Biochemist: The target is the ribosomal protein S18 acetylase RimI from Eubacteriales, possibly one domain of it.
Target sequence: MKIKEQQYTLPTGEIVTIKSAGPEDAEKVKLLRETTARETHFMAREPEDGQMNIDRLTEGLKMFEESDKSFMVNAYFGDELVGDLGVALLRPHIKYLHRAYLGMSILQKYTGMGLGSAMMKIALEQARANGFEQVELGVFSDNERAQALYKKFGFKEYGKQPRAFKLQDGTYRDEIIMVNIFE
Starting binder, a 68-residue minibinder: MDEFVEVRFFDPDFFISVFILRENGRYYLYPSNSRRPLHRYPPDISIDEARRLARYYYDNGLLTKLKR

In silico complex, binder last:
């Protein structure tokens, strides 16, 4: 489904449009996700995993757009996609219909400006409106900024996968597993 | 109440898997992120053929271009 289009004003006075990316935005989503993979090790993808397949991205965006419960929350500055957030129904089985998974990324130059909080607020409000009762995510154990954001929005750690990520330098990072149960 | 057949193609970029479910004597292809099917298979298809086609659709970017 597509969310209601909204605006967010950055501390600089710049205006960001928050809406759902669709299959027509596949090249912009590709650029954002490949850029964030170069900017930080906190993304699942490494640049060495190769280029993202545009046909695969187009299909994924279409599946989100056509979903009855799943949606994208995307931030645009002009024509540039600067923030990306997905909320996905975990499984289409009756016992799972209350559960969602969340992933997000923001271009480095737009971090620390309240944009992540604005996107998260919209995402959790929409998830509740869609009948989700909880949202889960994974985060790198050394990503203190993202963990602080998630805790601010009511996410709580309930698990850890030790050595979940092996970095190219041979070092490991754990994955912290968090859930926000709505009340 | 027919069989559930799970054919998983996990897409790490979207956290989407794909399932084959049997409903009312027909096979349907579902994405994990929706209760709306991607495809309704022909009535006489075998499950092995349905799985093979699901893999083909996934590999060739055809999942969202199928007849419902």
């Amino acid at each position: 489904m597509k969310i209601k289009e909204q605006q967010y004003t950055l501390p600089t006075g710049e205006i960001v449009t928050i809406k759902s990316a669709g299959p027509e935005d596949a090249e912009k989503v590709k650029l954002l996700r490949e850029t964030t993979a170069r900017e930080t090790h906190f993304m699942a993808r490494e640049p060495e995993d190769g280029q993202m397949n545009i046909d695969r991205l187009t299909e994924g965006l279409k599946m989100f757009e056509e979903s009855d419960k799943s949606f994208m929350v995307n931030a645009y500055f002009g024509d540039e996609l600067v923030g990306d957030l997905g909320v996905a129904l975990l499984r289409p089985h009756i016992k799972y219909l209350h559960r969602a998974y969340l992933g997000m990324s923001i271009l480095q130059k737009y971090t620390g400006m309240g944009l992540g909080s604005a996107m998260m607020k919209i995402a959790l409000e929409q998830a509740r409106a869609n009948g989700f009762e909880q949202v889960e995510l994974g985060v790198f154990s050394d990503n203190e900024r993202a963990q602080a954001l998630y805790k601010k929005f009511g996410f709580k750690e309930y698990g850890k996968q030790p050595r979940a990520f092996k970095l190219q330098d041979g070092t490991y990072r754990d994955e912290i597993i968090m859930v926000n149960i709505f009340e | 109440m027919d069989e559930f057949v799970e054919v998983r193609f996990f897409d790490p970029d979207f956290f989407i898997s794909v399932f084959i479910l049997r409903e009312n004597g027909r096979y349907y292809l579902y994405p994990s992120n929706s209760r709306r099917p991607l495809h309704r298979y022909p009535p006489d298809i075998s499950i092995d053929e349905a799985r093979r086609l699901a893999r083909y659709y996934y590999d060739n970017g055809l999942l969202t271009k199928l007849k419902r």
Every structure and every binding effect we discuss is a model's prediction, not a laboratory measurement. The first mutant is R35T, in a binder loop. If I were deciding whether to order it, should I expect it to bind better or worse than the starting design?

Structural biologist: Better; binding is predicted to improve, so R35T is carried forward. In the starting design, the backbone of the binder's Arg35 hydrogen-bonds to the target's Asp68, while its side chain lies against the target's Pro92 and Leu97. Thr35 keeps the backbone bond and adds a side-chain hydrogen bond to Asp68. A short, polar side chain probably suits this spot beside an acidic residue, even though the contacts with Pro92 and Leu97 are gone.

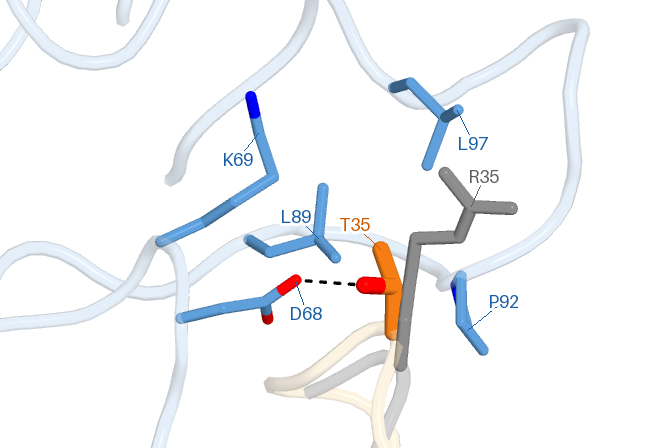
Close-up of R35T, with the old side chain in gray, the new one in orange and the target's Asp68, Lys69, Leu89, Pro92 and Leu97 in blue. Only one of the repeated predictions is pictured each time, with dashes for its possible hydrogen bonds; only those that persist from model to model count as bonds in the text.

Biochemist: Next is S32E, in the same binder loop. If we introduce it, should we expect the binder to improve?

Structural biologist: No, a decline is expected, and the best design so far keeps Ser32. Both Ser32 and Glu32 only skim the target's Leu89, Leu90, Arg91 and Pro92, so the new negative charge finds no firm partner. The losses are elsewhere: the backbone of the binder's Asp13 no longer hydrogen-bonds to the target's Arg33, and the binder's Phe14 loses its contacts with Arg33 and Leu57. The contacts don't show how a swap at 32 causes that.

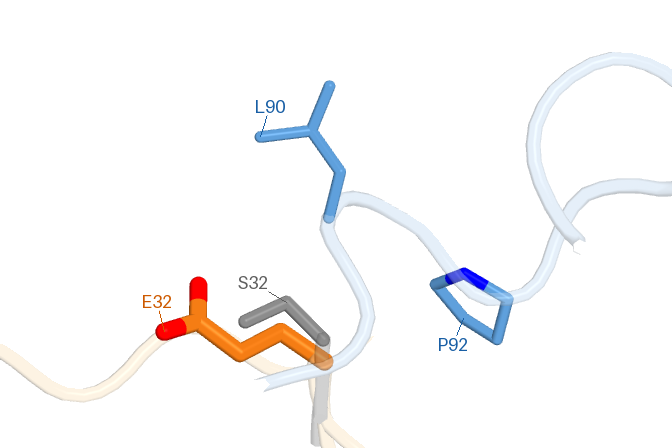
Close-up of S32E with the target's Leu90 and Pro92.

Biochemist: Now a double mutant, F14R with L62M, both in binder loops. Could the pair give the binder a tighter hold on the target?

Structural biologist: No, a looser hold is predicted, and neither swap is kept. Phe14 sits among the target's Arg33, Leu57, Gly60, Leu61 and Phe64. Arg14 leaves that group for a salt bridge with the target's Glu59, but it also comes close to Arg56, which carries the same charge. At position 62, the backbone bond to Glu59 survives the change to Met. Losing the greasy contacts of Phe14 is the likelier problem, though this mutant alone can't separate the two swaps.

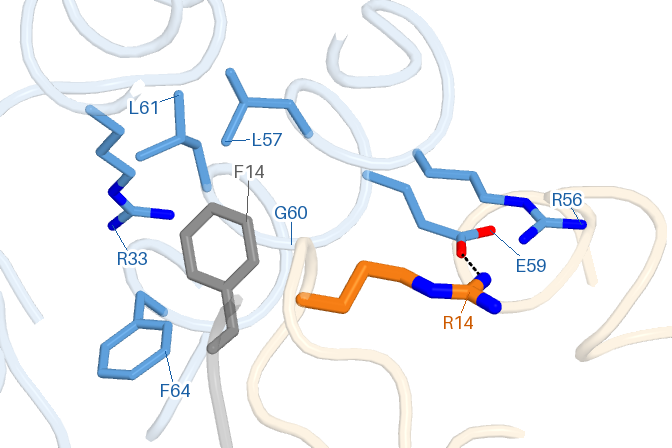
Close-up of F14R with the target's Arg33, Arg56, Leu57, Glu59, Gly60, Leu61 and Phe64.

Biochemist: F19Y is on a binder strand. Does it leave the predicted affinity intact?

Structural biologist: Yes, the modelled affinity is about the same, and Phe19 stays in the best design so far. Phe19 rests on the target's Pro92 and His93. Tyr19 keeps both contacts and adds packing and a hydrogen bond to Arg91. The two rings are similar in size, so little is disturbed, but the extra bond apparently brings no predicted gain.

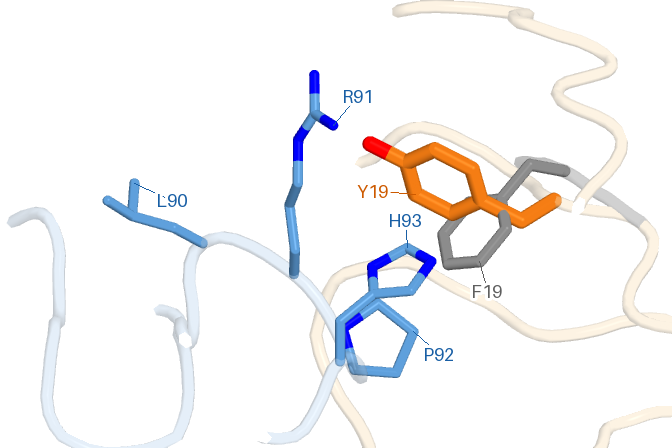
Close-up of F19Y with the target's Leu90, Arg91, Pro92 and His93.

Biochemist: Back to the loop at 32, this time with S32P. Does it compromise recognition of the target?

Structural biologist: Yes, badly: recognition is predicted to be far worse, so Ser32 stays again. Pro32 itself still has only slight contact, now with the target's Leu89 and Leu90. As with S32E, the backbone bond from the binder's Asp13 to the target's Arg33 disappears, and Phe14 loses Leu61 and Phe64. Proline is rigid, so it may upset the loop's shape, but that is an inference.

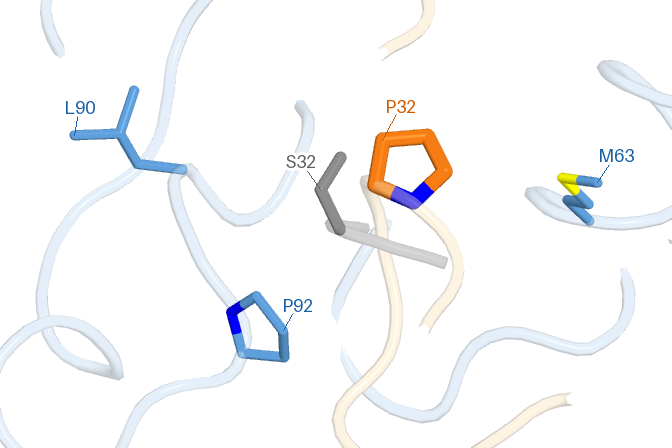
Close-up of S32P with the target's Met63, Leu90 and Pro92.

Biochemist: The next mutant pairs L21R, on a strand, with R36K, in a loop. Is complex formation favoured or disfavoured?

Structural biologist: Neither; formation is predicted to be essentially unaffected, and the best design so far is unchanged. Leu21 hardly meets the target's His93, and Arg21 has no lasting contact at all. At 36, Lys lies against the target's Asp68 just as Arg does. Both are positively charged, which plausibly explains why they are interchangeable beside an acidic residue.

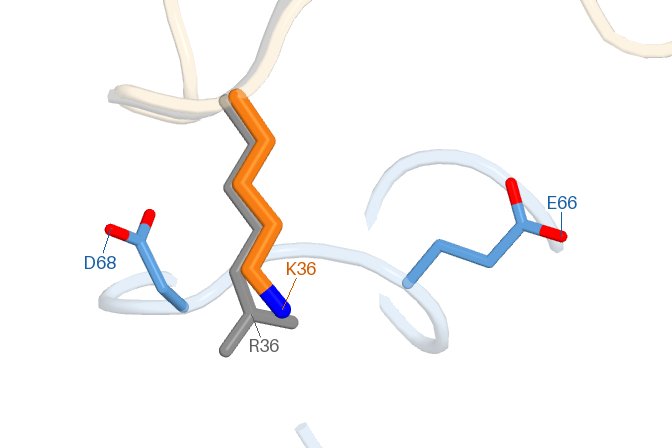
Close-up of R36K with the target's Glu66 and Asp68.

Biochemist: Suppose I'm deciding whether to order F4M with L62M, both in loops. Better or worse than the best design so far?

Structural biologist: Neither; predicted binding is about the same, and the pair is not carried forward. Met4 keeps Phe4's contact with the target's His93, and the backbone at 62 still bonds to Glu59. Met is also greasy, so it can probably stand in for either residue. L62M looks harmless in this company, which adds to the suspicion that F14R hurt the earlier double mutant.

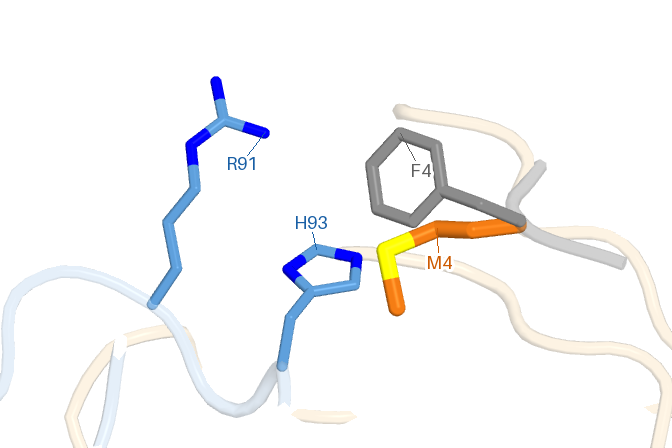
Close-up of F4M with the target's Arg91 and His93.

Biochemist: T64E is in the loop near the binder's C-terminus. Should we expect improvement?

Structural biologist: No, a decline is expected, and Thr64 stays. Thr64 touches the target's Glu59, Lys62 and Met63, and its backbone bonds to Lys62. Glu64 gains a salt bridge with Lys62, and its backbone now bonds to Glu59, but the packing on Glu59 and Met63 goes. Placing an acid near the target's own Glu59 probably offsets the attraction to Lys62.

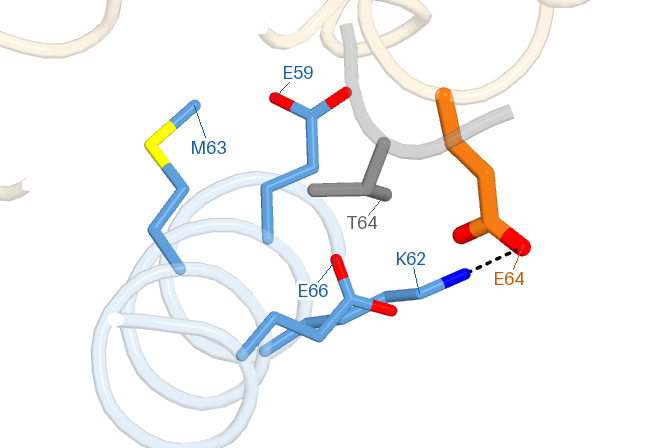
Close-up of T64E with the target's Glu59, Lys62, Met63 and Glu66.

Biochemist: Another double mutant: D11W, on the first strand, with T64I. Could it hold the target more tightly?

Structural biologist: No, the predicted hold stays similar, so Asp11 and Thr64 both remain. Asp11 only grazes the target's Arg56, and Trp11 settles on nothing. Ile64 keeps the packing on Glu59, Lys62 and Met63 but loses the backbone bond to Lys62. The binder's Phe10 gains contacts with Glu59 and Met63, while the backbones at 62 and 63 lose their bonds to Glu59. Those gains and losses may cancel, but the swaps can't be judged separately.

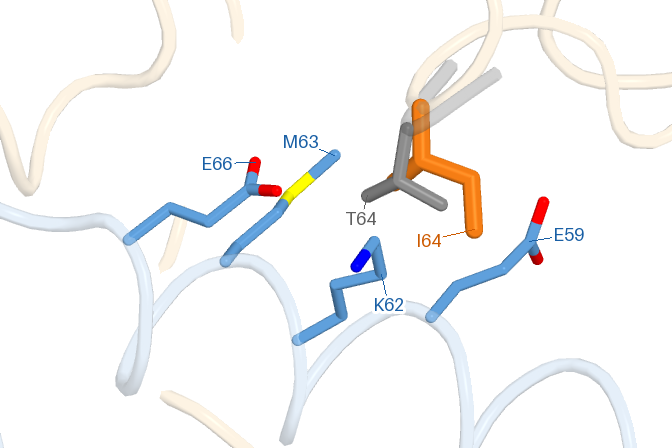
Close-up of T64I with the target's Glu59, Lys62, Met63 and Glu66.

Biochemist: Position 11 again, now with D11Y alone. Is the predicted affinity left intact?

Structural biologist: No, it increases by a large margin, and D11Y joins R35T in the best design so far. Where Asp11 had almost no contact, Tyr11 packs on the target's Arg56, Glu59 and Met63 and hydrogen-bonds to Glu59. Tyrosine offers both an aromatic face and a polar group, which likely suits this mixed patch. Bulk alone may not be enough, since Trp11 found no steady contact.

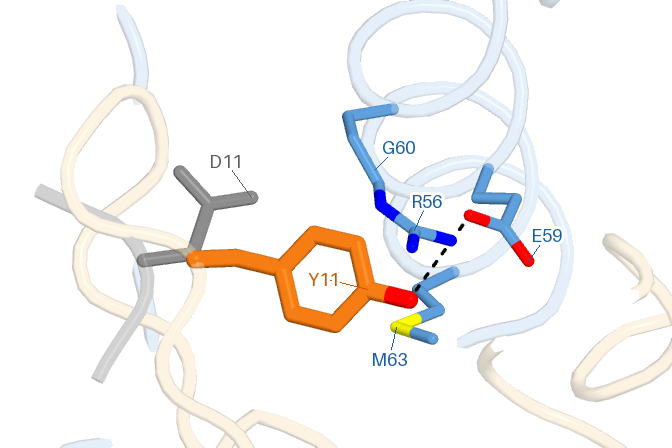
Close-up of D11Y with the target's Arg56, Glu59, Gly60 and Met63.

Biochemist: Y58A is on the binder's helix. Does it compromise recognition?

Structural biologist: Yes, severely, according to the prediction, so Tyr58 stays. Tyr58 packs on the target's Arg56 and bonds to it through both side chain and backbone. Ala58 hardly reaches Arg56, and both bonds are lost. Alanine is simply too small to replace the ring. New backbone bonds from the binder's 62 and 63 to Glu59 evidently don't compensate.

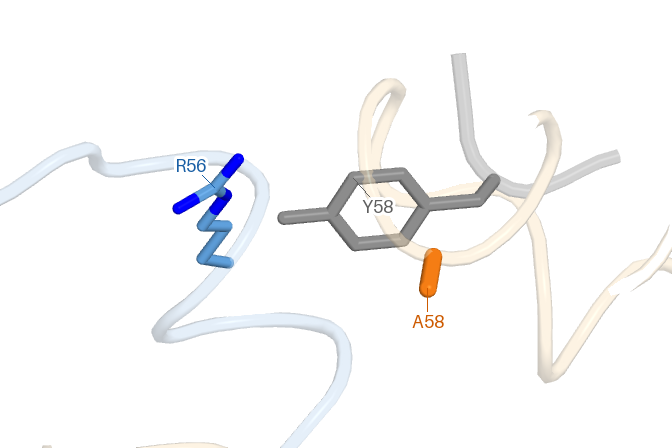
Close-up of Y58A with the target's Arg56.

Biochemist: Next, F14L with N33V, both in loops. Is complex formation favoured or disfavoured?

Structural biologist: Neither; the prediction is about level, and the best design so far keeps Phe14 and Asn33. Leu14 still packs on the target's Leu57, Gly60 and Phe64, losing only Leu61. Val33 gives up a side-chain bond to the backbone of Met63 but packs on Met63 and Phe64, and its own backbone still bonds to Ser67 and Ser70. Greasy replacements seem tolerable here, at least as a pair.

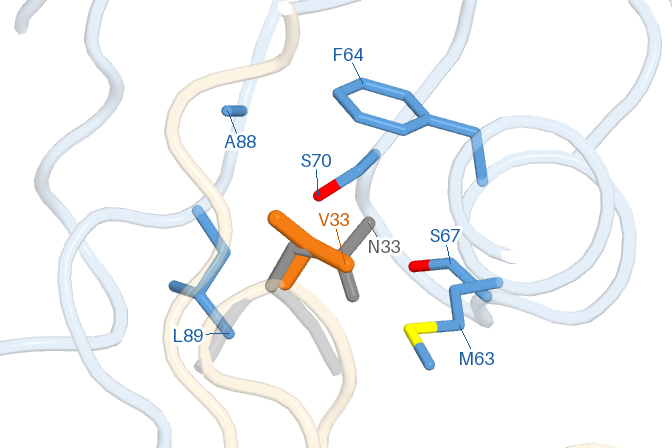
Close-up of N33V with the target's Met63, Phe64, Ser67, Ser70, Ala88 and Leu89.

Biochemist: L38Y sits on a binder strand. Would ordering it get me a better or worse binder?

Structural biologist: Worse, by a wide margin in the prediction, so Leu38 stays. Yet both Leu38 and Tyr38 pack on the target's Met63, and the only listed loss is the binder's Pro31 letting go of that same residue. The contacts don't account for so large a drop. Tyrosine's extra size and polarity may fit poorly here, but that is a guess.

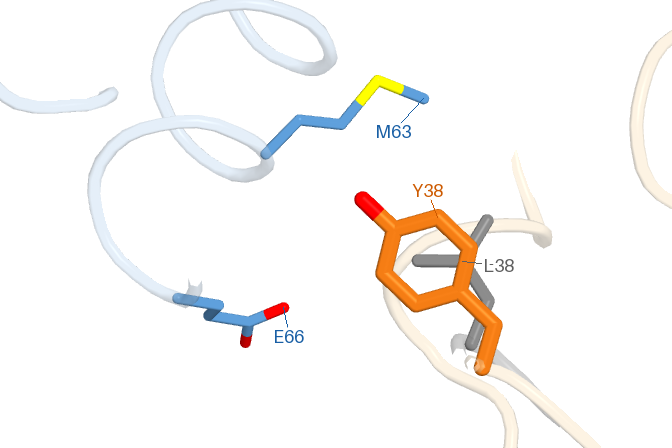
Close-up of L38Y with the target's Met63 and Glu66.

Biochemist: D13A is in a loop. Should we expect the binder to improve?

Structural biologist: No, no meaningful change is expected, and Asp13 is retained. Asp13 forms a salt bridge with the target's Arg45, packs on Met52 and bonds to Arg33 through its backbone. Ala13 keeps only the backbone bond. The side chain's charge therefore seems to matter less than one might assume.

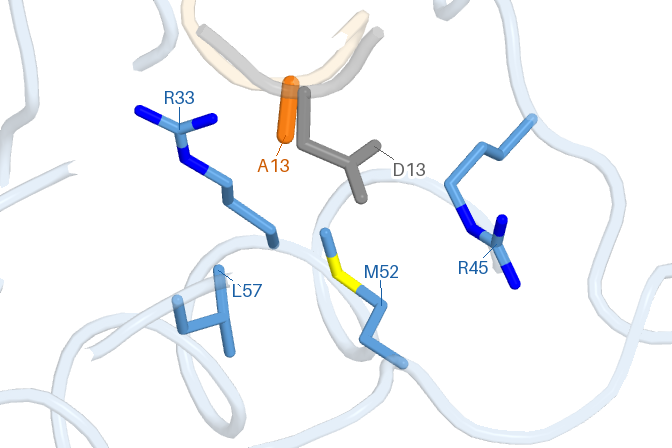
Close-up of D13A with the target's Arg33, Arg45, Met52 and Leu57.

Biochemist: And D13L, at the same position? Could that tighten the hold?

Structural biologist: No, a far looser hold is predicted, and Asp13 stays once more. Leu13 loses the salt bridge, as Ala13 does, but also the backbone bond to Arg33. Nearby, the binder's Tyr11 loses its bond to Glu59, and Phe14 loses Leu57 and Gly60. A bulky, greasy side chain probably disturbs this stretch in a way that small alanine does not.

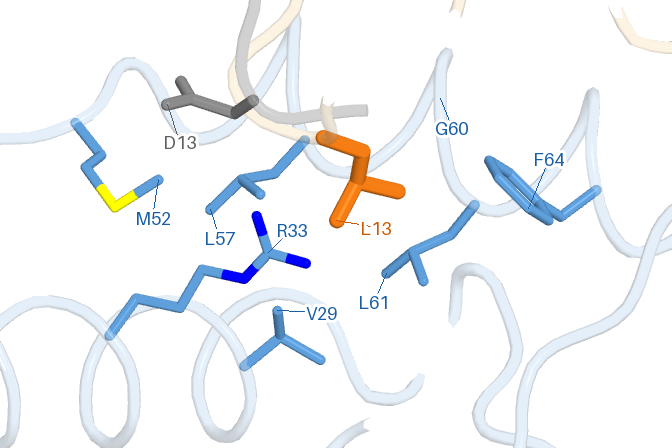
Close-up of D13L with the target's Val29, Arg33, Met52, Leu57, Gly60, Leu61 and Phe64.

Biochemist: Now F15H with F19M, both on the second strand. Is the predicted affinity intact?

Structural biologist: No, it increases, and both swaps are carried forward. His15 packs on the target's Tyr101 just as Phe15 does. Phe19 had only a faint contact with Pro92 in the best design so far, and Met19 has no steady one. The contacts don't explain the gain, and nothing shows which swap deserves the credit.

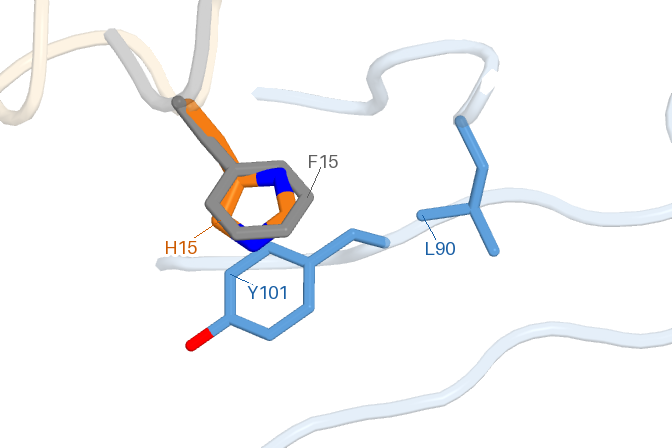
Close-up of F15H with the target's Leu90 and Tyr101.

Biochemist: So where does that leave the best design overall?

Structural biologist: It is this mutant, carrying D11Y, F15H, F19M and R35T, and it is predicted to bind far better than the starting design.
Final binder sequence: MDEFVEVRFFYPDFHISVMILRENGRYYLYPSNSTRPLHRYPPDISIDEARRLARYYYDNGLLTKLKR

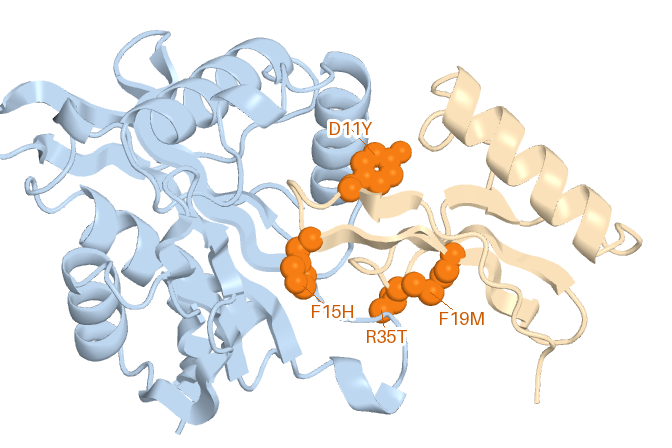
The whole final complex, with the target in pale blue, the binder in pale orange and the side chains that differ from the start as orange spheres.

Biochemist: What does this target want from a binder?

Structural biologist: The predictions favor tyrosine at binder positions 11 and 58, where an aromatic ring with a polar group meets the target's Arg56 and, from 11, Glu59 and Met63. Position 14 should probably stay greasy to sit near Leu57, Gly60 and Phe64; arginine looks poor there, though it was tried only alongside L62M. At 35, a small polar threonine suits Asp68, and at 36 a positive charge seems enough.

At 13, protect the backbone bond to Arg33: aspartate and alanine both pass, but leucine does not. That bond also vanishes with both swaps at 32, so leave Ser32 alone, avoiding glutamate and especially proline. Keep Leu38 rather than tyrosine, and avoid an acid at 64, close to Glu59. Histidine at 15 with methionine at 19 is favored as a pair, for reasons the contacts leave open.